# Reading the interface of a minibinder against a DUF695 protein

The starting design is a helical minibinder of 89 residues, modelled against a bacterial DUF695 domain-containing protein.

Target sequence: MGILDRLFGKSEPKNPEDEYHITTTEESIKVEHPRRKTEEILWKDIEAIKLINTDEGPFAPDVWLALIGKNSGCLIPQGSKGFERVYDIVSKYENFNFENFIYSMSSTDNEEFLLWRKEE

Starting binder sequence: SAEKLRRRQKQSFKLLISAVSKEYEEENGIKEKISPEMIDLLAEALVEKMEEEGAEKIAEKLAGDVGESDEAFYNYLLELAKEVKAALQ

Folding the sequences together gives this model.
Amino acid sequence: MGILDRLFGKSEPKNPEDEYHITTTEESIKVEHPRRKTEEILWKDIEAIKLINTDEGPFAPDVWLALIGKNSGCLIPQGSKGFERVYDIVSKYENFNFENFIYSMSSTDNEEFLLWRKEE
Amino acid sequence: SAEKLRRRQKQSFKLLISAVSKEYEEENGIKEKISPEMIDLLAEALVEKMEEEGAEKIAEKLAGDVGESDEAFYNYLLELAKEVKAALQ
């Protein structure tokens, strides 16, 4: 950070979720971050969806939407641009577990909540 | 931390409210839509209810009669909005 940024422009620390870039297409979801491997999964390959709470302090993402496939997967932090679009899509899946979504809101521990599982 | 938890809870309620209200309003041609500003206030009100009543009770409410249909949930949101507007007097 340069001294000019400190004097004229930077008002608050950047949220860590802002570095995540989520691209959705009709076929796939892609998650990019400058310091992590790019993740990609096809909508049809999603076998389970979980909400994952972590407690790594105020400067790390603490809620993740995990899209889980057999050989692929994406971790999308809540608060990232594009998270809402993915949530809007998957929350309409048959048997999506709204109760677990709500229960996740009160957990402060590292914990996972199953939101959806593909039927065989 | 308590502040981070509360912010997380509010974001999650905003997601829930937005997903249901947007779909219901579009499907039913609702012209007077719940504004983004009101969604924020509704999410705050639900966080306050969760703090007062506990997550289990709020989850049972939202998964039960209120969550039986998009219409039931939307009507609940409209009633909550009246409460919020009254509290801002």
């Amino acid at each position: 950070m340069g001294i000019l940024d400190r004097l004229f422009g930077k008002s608050e620390p950047k949220n860590p979720e802002d570095e995540y870039h989520i691209t959705t297409t009709e076929e796939s979801i892609k998650v990019e971050h400058p310091r992590r491997k790019t993740e990609e999964i096809l909508w049809k390959d999603i076998e389970a969806i979980k909400l994952i709470n972590t407690d790594e302090g105020p400067f790390a993402p603490d809620v993740w939407l995990a899209l889980i496939g057999k050989n692929s997967g994406c971790l999308i932090p809540q608060g990232s641009k594009g998270f809402e679009r993915v949530y809007d899509i998957v929350s309409k899946y048959e048997n999506f577990n709204f109760e677990n979504f709500i229960y996740s809101m009160s957990s402060t521990d590292n914990e996972e909540f199953l939101l959806w599982r593909k039927e065989e | 931390s308590a502040e981070k938890l509360r912010r997380r809870q509010k974001q999650s309620f905003k997601l829930l409210i937005s997903a249901v209200s947007k779909e219901y309003e579009e499907e039913n041609g609702i012209k007077e839509k719940i504004s983004p500003e009101m969604i924020d206030l509704l999410a705050e009100a639900l966080v306050e209810k969760m703090e007062e009543e506990g997550a289990e009770k709020i989850a049972e409410k939202l998964a039960g009669d209120v969550g039986e249909s998009d219409e039931a949930f939307y009507n609940y949101l409209l009633e909550l909005a009246k409460e919020v507007k009254a509290a801002l007097q």

Binder helix 1 supplies most of the interface. Its K4, L5 and R8 lie against target loops, while Q9, S12, F13, L15 and L16 meet a largely hydrophobic surface that includes target F83, Y87, F98, F101 and M105. Helix 2 adds M50, and helix 3 rests beside target I102 and Y103.

Every structure and binding outcome here comes from computation rather than experiment. Each candidate is compared with the parent, meaning the best design so far. Residues belong to the binder unless marked as the target's.

## Around target Y103 and M105

E56, on helix 3, only grazes target Y103. Does the E56V variant weaken or strengthen the association with the target? It is predicted to do neither, and the parent stays.

Valine is just as marginal a neighbor of the ring. Elsewhere, S18 gains a hydrogen bond and K22 a salt bridge to target E84, without evident benefit. Position 56 seems to contribute little with either side chain.

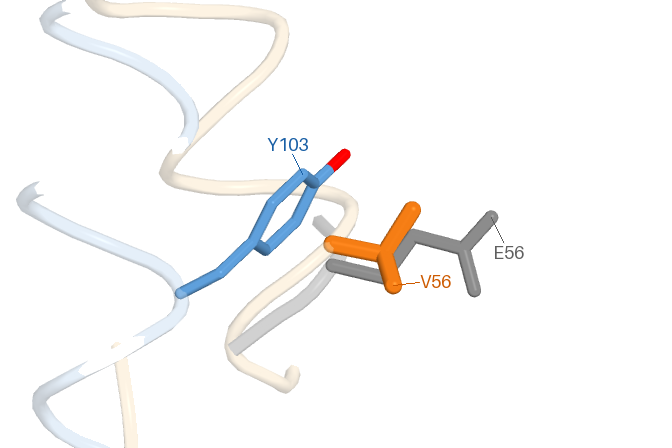
E56V beside target Y103, with the old side chain in gray, the new one in orange and the target in blue. Only one of the repeated predictions is pictured each time, with dashes for its possible hydrogen bonds; some don't hold up in repeat predictions, and the text doesn't count them.

Q9, on helix 1, lies against target M105 and hydrogen-bonds to its backbone. Would Q9Y leave the binder binding any differently from the parent? Yes, more weakly in the prediction, so it is set aside.

The candidate cannot be placed reliably on the target, which leaves no new contacts to read. A rigid ring may be unable to reach the backbone as a flexible polar side chain does.

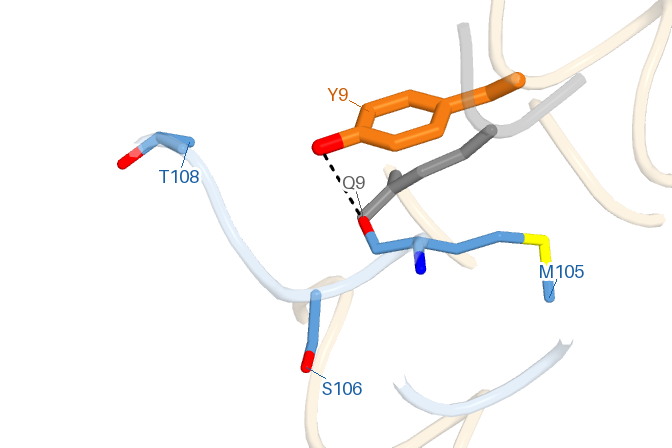
Q9Y with target M105, S106 and T108.

M50 reaches from helix 2 to touch target M105. What is the call on M50S: keep, cut or indifferent? Cut, because computed binding worsens.

Again the model settles on no trustworthy arrangement. Serine is short and polar, so it probably removes hydrophobic cover from target M105, and it may also loosen the binder's own core.

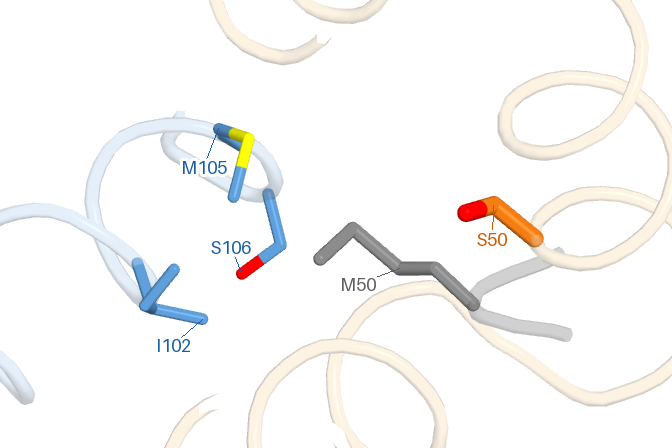
M50S with target I102, M105 and S106.

E60, on helix 3, has no lasting contact with the target. Should E60D be avoided? No, it boosts predicted binding, and this candidate becomes the parent.

D60 rests against target Y103 and hydrogen-bonds to it. Shortening the side chain by a methylene apparently places the same charge better in this pose. Other shifts may matter too: R7 gains a hydrogen bond to target N15 and A55 meets target S106, while M50 leaves target M105 and A59 leaves target I102.

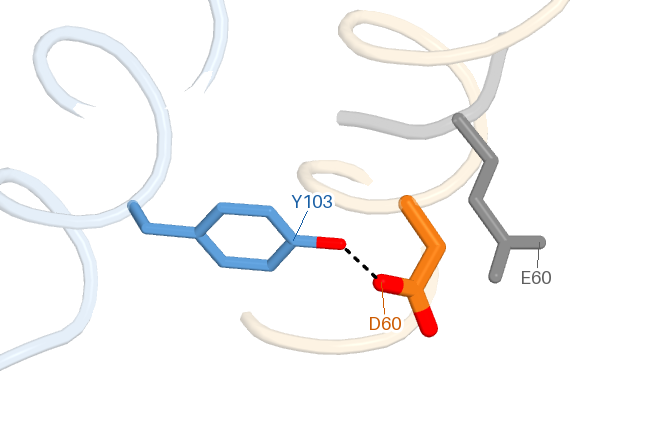
E60D next to target Y103.

In this parent, Q9 still hydrogen-bonds to the backbone of target M105. What happens to affinity when Q9R is introduced? Predicted affinity rises sharply, and R9 is carried forward with D60.

Arginine keeps the backbone bond, which fits a preference for a flexible hydrogen-bond donor here. L15 now meets target F101, L16 meets target I102 and M50 returns to target M105, although packing is lost between E23 and target K92 and between D60 and target Y103. The gain may come from closer seating on the hydrophobic surface, since the contact at position 9 does not itself explain it.

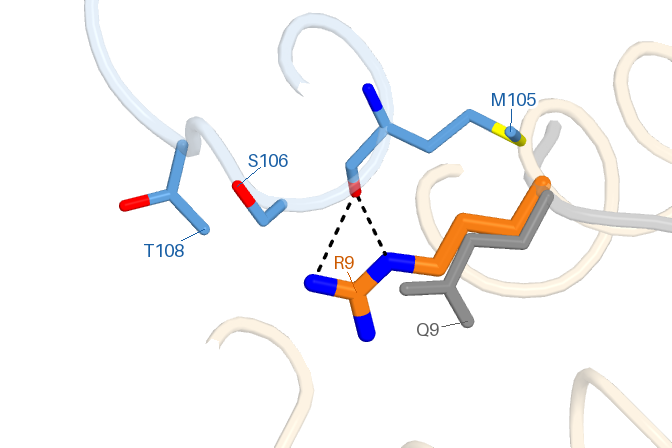
Q9R with target M105, S106 and T108.

## Helix 1 and the edge near target S106

A55, on helix 3, sits against target S106. Does A55H weaken or strengthen the association? It weakens the modelled association, so alanine stays.

Histidine still touches target S106, but R7 loses a salt bridge to target E17. The ring may need more room than this spot offers, nudging the binder out of place.

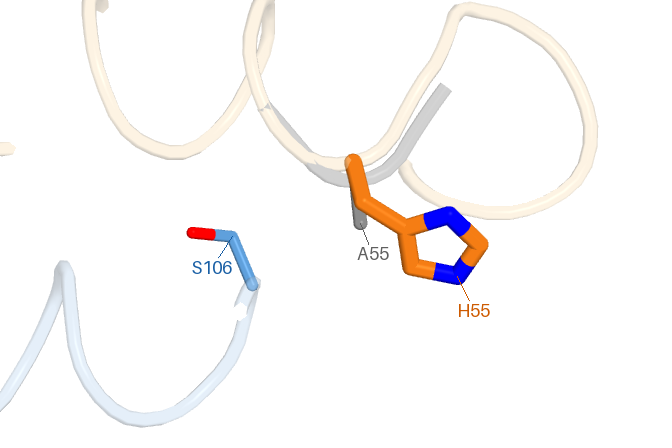
A55H beside target S106.

R8 lies against target V63 and hydrogen-bonds to the backbone of target S104 and S107, while its own backbone bonds to target Q78. Would R8W make the binder bind any differently? Yes, it is expected to bind far more weakly and is dropped.

Tryptophan contacts target V63, S104 and M105 and retains the bond to target Q78, and K4 gains a salt bridge to target D62. The bonds to the target backbone disappear, however. A likely problem is that the broad ring crowds a partly polar site and covers backbone groups without pairing with them.

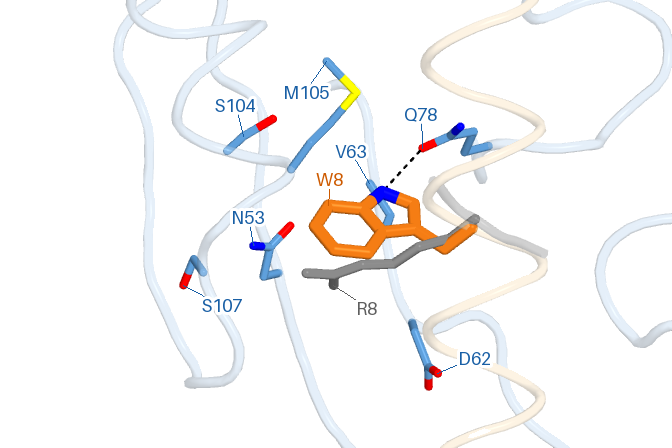
R8W among target V63, Q78, S104, M105 and S107.

A19, farther along helix 1, only brushes target Y87, D88 and S91. Is A19Y one to keep, one to cut or a matter of indifference? A matter of indifference: predicted binding is flat, and the parent is unchanged.

Tyrosine reaches target K92 and F98, and V66 meets target I102. Meanwhile, K4 loses its bond to the backbone of target G57, R7 its salt bridge to target E17, and L15 its contact with target F101. The gains and losses plausibly cancel.

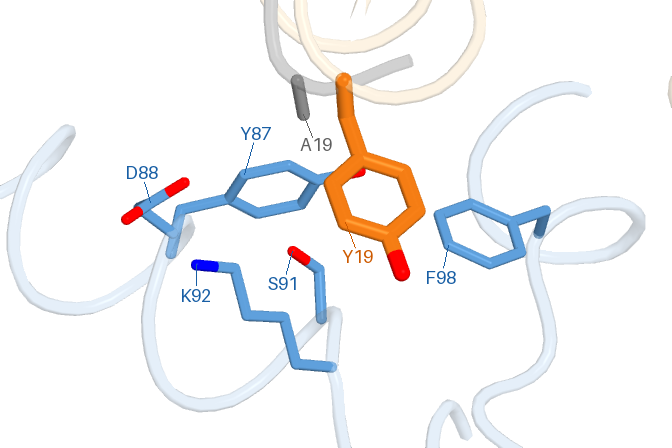
A19Y with target Y87, D88, S91, K92 and F98.

S12 hydrogen-bonds to target Q78 and nestles against target F101 and M105. Should S12F be avoided? Yes, computed binding drops steeply.

Phenylalanine touches target F101, I102 and M105 but cannot make the hydrogen bond, and L15 comes away from target F101. Despite its hydrophobic neighbors, this position appears to need a small polar residue that lets the helix lie close.

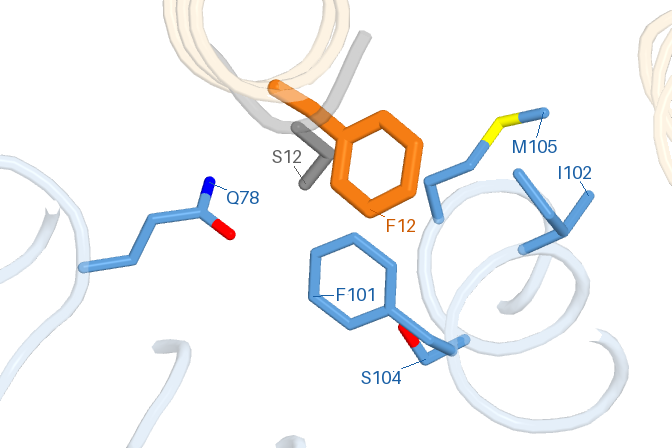
S12F with target Q78, F101, I102 and M105.

R7 forms a salt bridge with target E17, and R8 contacts target V63, Q78, S104 and S107. What happens to affinity when R7E and R8N are introduced together? Modelled affinity rises, and both substitutions enter the parent.

E7 has no steady partner, whereas N8 lies against target Q78 and keeps the backbone bond to it. K4 trades its bonds to the backbone of target G57 and A60 for a salt bridge with target E17. A19 meets target F98, and L15 loses target F101. Removing neighboring positive charges may let this end of the helix settle differently, but neither substitution can be credited alone.

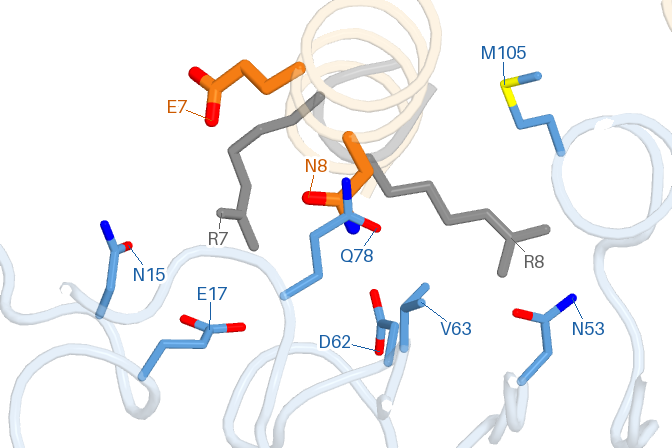
R7E and R8N with target N15, E17, V63 and Q78.

A55 still rests on target S106. Does the A55I variant weaken or strengthen the association? It greatly weakens the predicted association and is discarded.

Isoleucine keeps that contact, and L15 even regains target F101, so the contacts do not account for the loss. Taken with histidine, the result suggests that space here is tight, perhaps especially for a side chain that branches near the backbone.

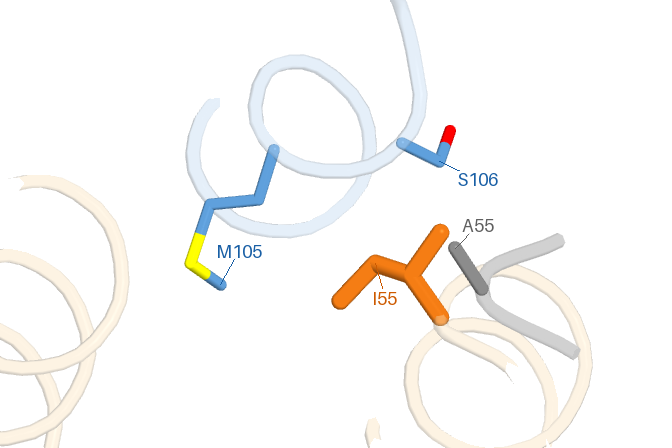
A55I beside target M105 and S106.

S12 remains bonded to target Q78 and tucked against target F101 and M105. Would S12Y leave binding any different from the parent's? Yes, the prediction is for much weaker binding, and serine stays.

No dependable pose emerges. Tyrosine has a hydroxyl, as serine does, but carries it at the far end of a ring. As with phenylalanine, bulk is the likely obstacle.

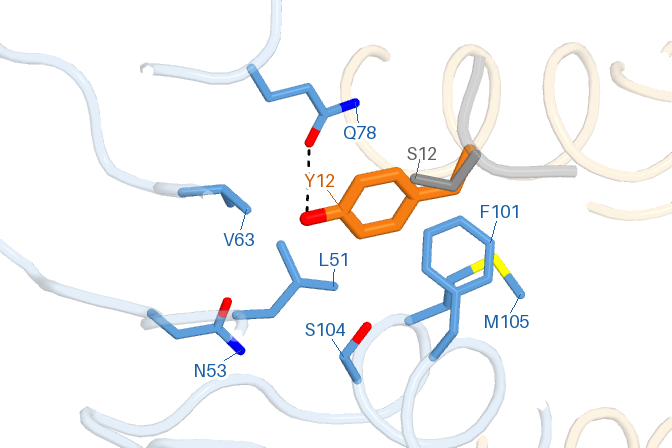
S12Y among target V63, Q78, F101, S104 and M105.

## From target F98 to Y103, and across to Q78

A63, on helix 3, touches target E99 and Y103. What is the call on A63Y: keep, cut or indifferent? Cut, as modelled binding becomes far worse.

Tyrosine holds on to target E99 but loses target Y103. The large ring probably props helix 3 away from a surface that alanine can approach closely.

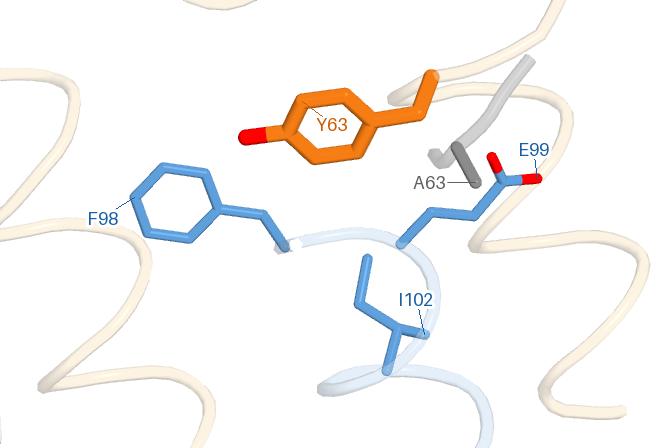
A63Y with target F98, E99 and I102, with the old binder laid onto the new pose.

L16, on helix 1, fits against target F98, F101 and I102. Should L16M be avoided? Yes, predicted binding drops.

Methionine keeps target F101 and I102, but both it and A19 lose target F98. N8 shifts its packing from target Q78 to target V63, while Q11 settles against target Q78 and bonds to the backbone of target G79. These additions seem not to compensate, and leucine's branched shape probably fills the hydrophobic patch better.

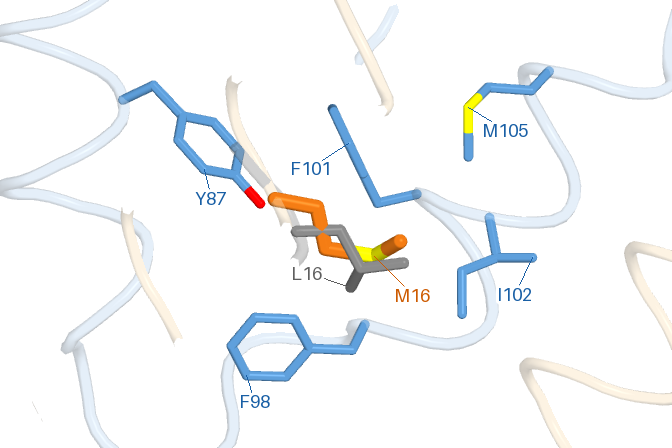
L16M with target Y87, F98, F101, I102 and M105.

G67, on helix 3, scarcely reaches target E99. What happens to affinity with G67K? Computed affinity rises, and this candidate becomes the parent.

Lysine lies against target E99, and both A63 and V66 gain contact with target I102. No salt bridge is seen, though a positive charge should suit the acidic neighbor. Replacing flexible glycine may also steady this part of the helix.

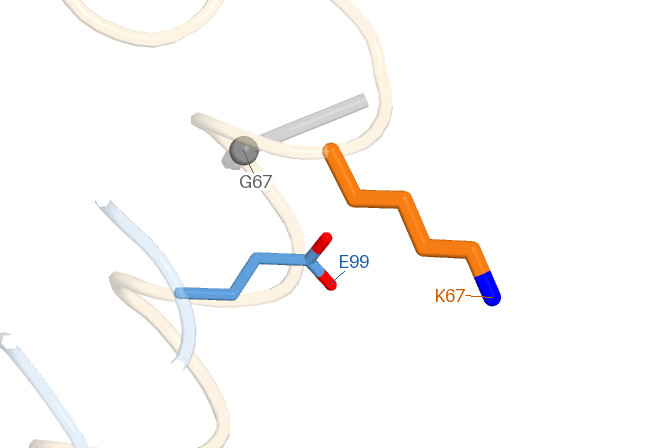
G67K beside target E99.

N8 touches target Q78 and bonds to it through the binder backbone, while D60 now only skims target Y103. Do N8R and D60A together weaken or strengthen the association? Neither, by prediction, so the parent retains N8 and D60.

Arginine keeps the backbone bond, touches target V63 and hydrogen-bonds to target N53. A60 remains at the fringe of target Y103. L15 regains target F101, but Q11 loses its bond to target Q78 and A63 loses target I102. Both substitutions could be neutral, or their effects could offset each other.

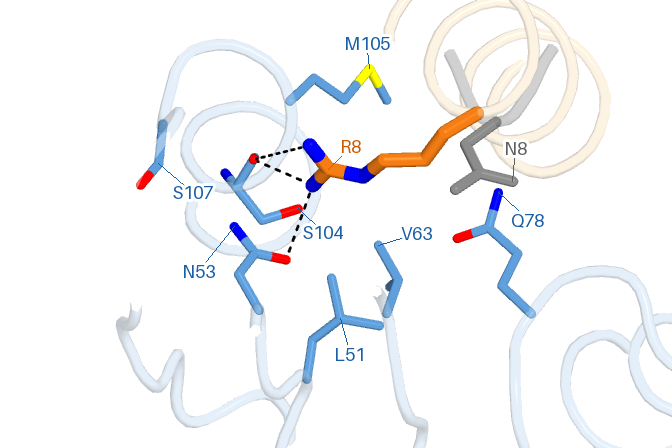
N8R among target N53, V63, Q78, S104 and S107.

A63 now contacts target E99, I102 and Y103. Would A63K leave the binder binding any differently? Yes, more weakly in the model, so alanine is retained.

Lysine touches only target E99. A55 loses target S106, V66 loses target I102 and K67 loses target E99. New packing of R9 on target M105, A59 on target I102 and L62 on target F98 suggests a shifted pose. As with tyrosine, extra length seems to disturb the seating of helix 3, even when the charge complements the target.

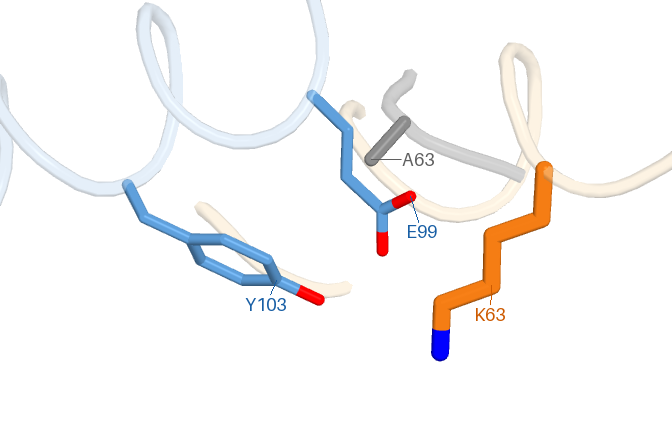
A63K with target E99 and Y103, with the old binder laid onto the new pose.

## The whole interface

The best design carries R7E, R8N, Q9R, E60D and G67K. It is predicted to bind far better than the starting design, and its interface is modelled with confidence.

Final binder sequence: SAEKLRENRKQSFKLLISAVSKEYEEENGIKEKISPEMIDLLAEALVEKMEEEGAEKIADKLAGDVKESDEAFYNYLLELAKEVKAALQ

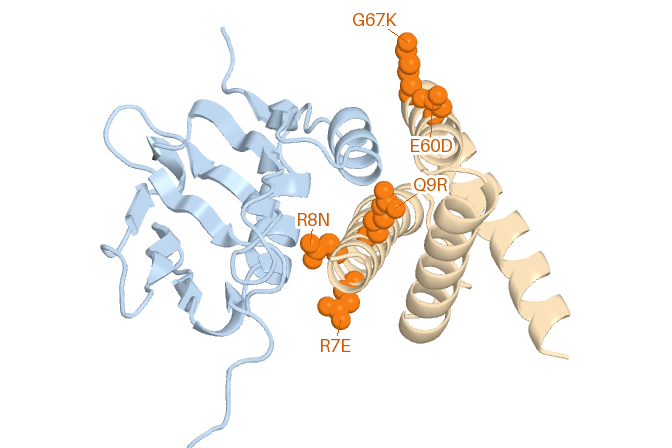
The final complex, with the target in pale blue, the binder in pale orange and the side chains that differ from the start as orange spheres.

The predictions favor a binder that covers the target's hydrophobic surface closely. L15 lies on target F83, E84 and Y87, and L16 on target F98, F101 and I102, where leucine is preferred to methionine. F13 and M50 cover target M105, A19 and V20 meet target F98, and L62 and V66 meet target I102.

Around this center, they favor well-placed polar groups: arginine at 9 for the backbone of target M105, and serine at 12, along with N8 and Q11, for target Q78. Lysines at 4 and 67 sit by the acidic target residues E17 and E99. N8 is favored in combination with E7, although arginine also fits at 8. Aspartate is preferred to glutamate at 60, but its contact fades in later designs. Position 56 tolerates valine and position 19 tyrosine, without predicted gain.

Above all, the predictions favor keeping positions 12, 55 and 63 small. They disfavor added bulk at those sites, tryptophan at 8, tyrosine at 9, and serine in place of the hydrophobic M50.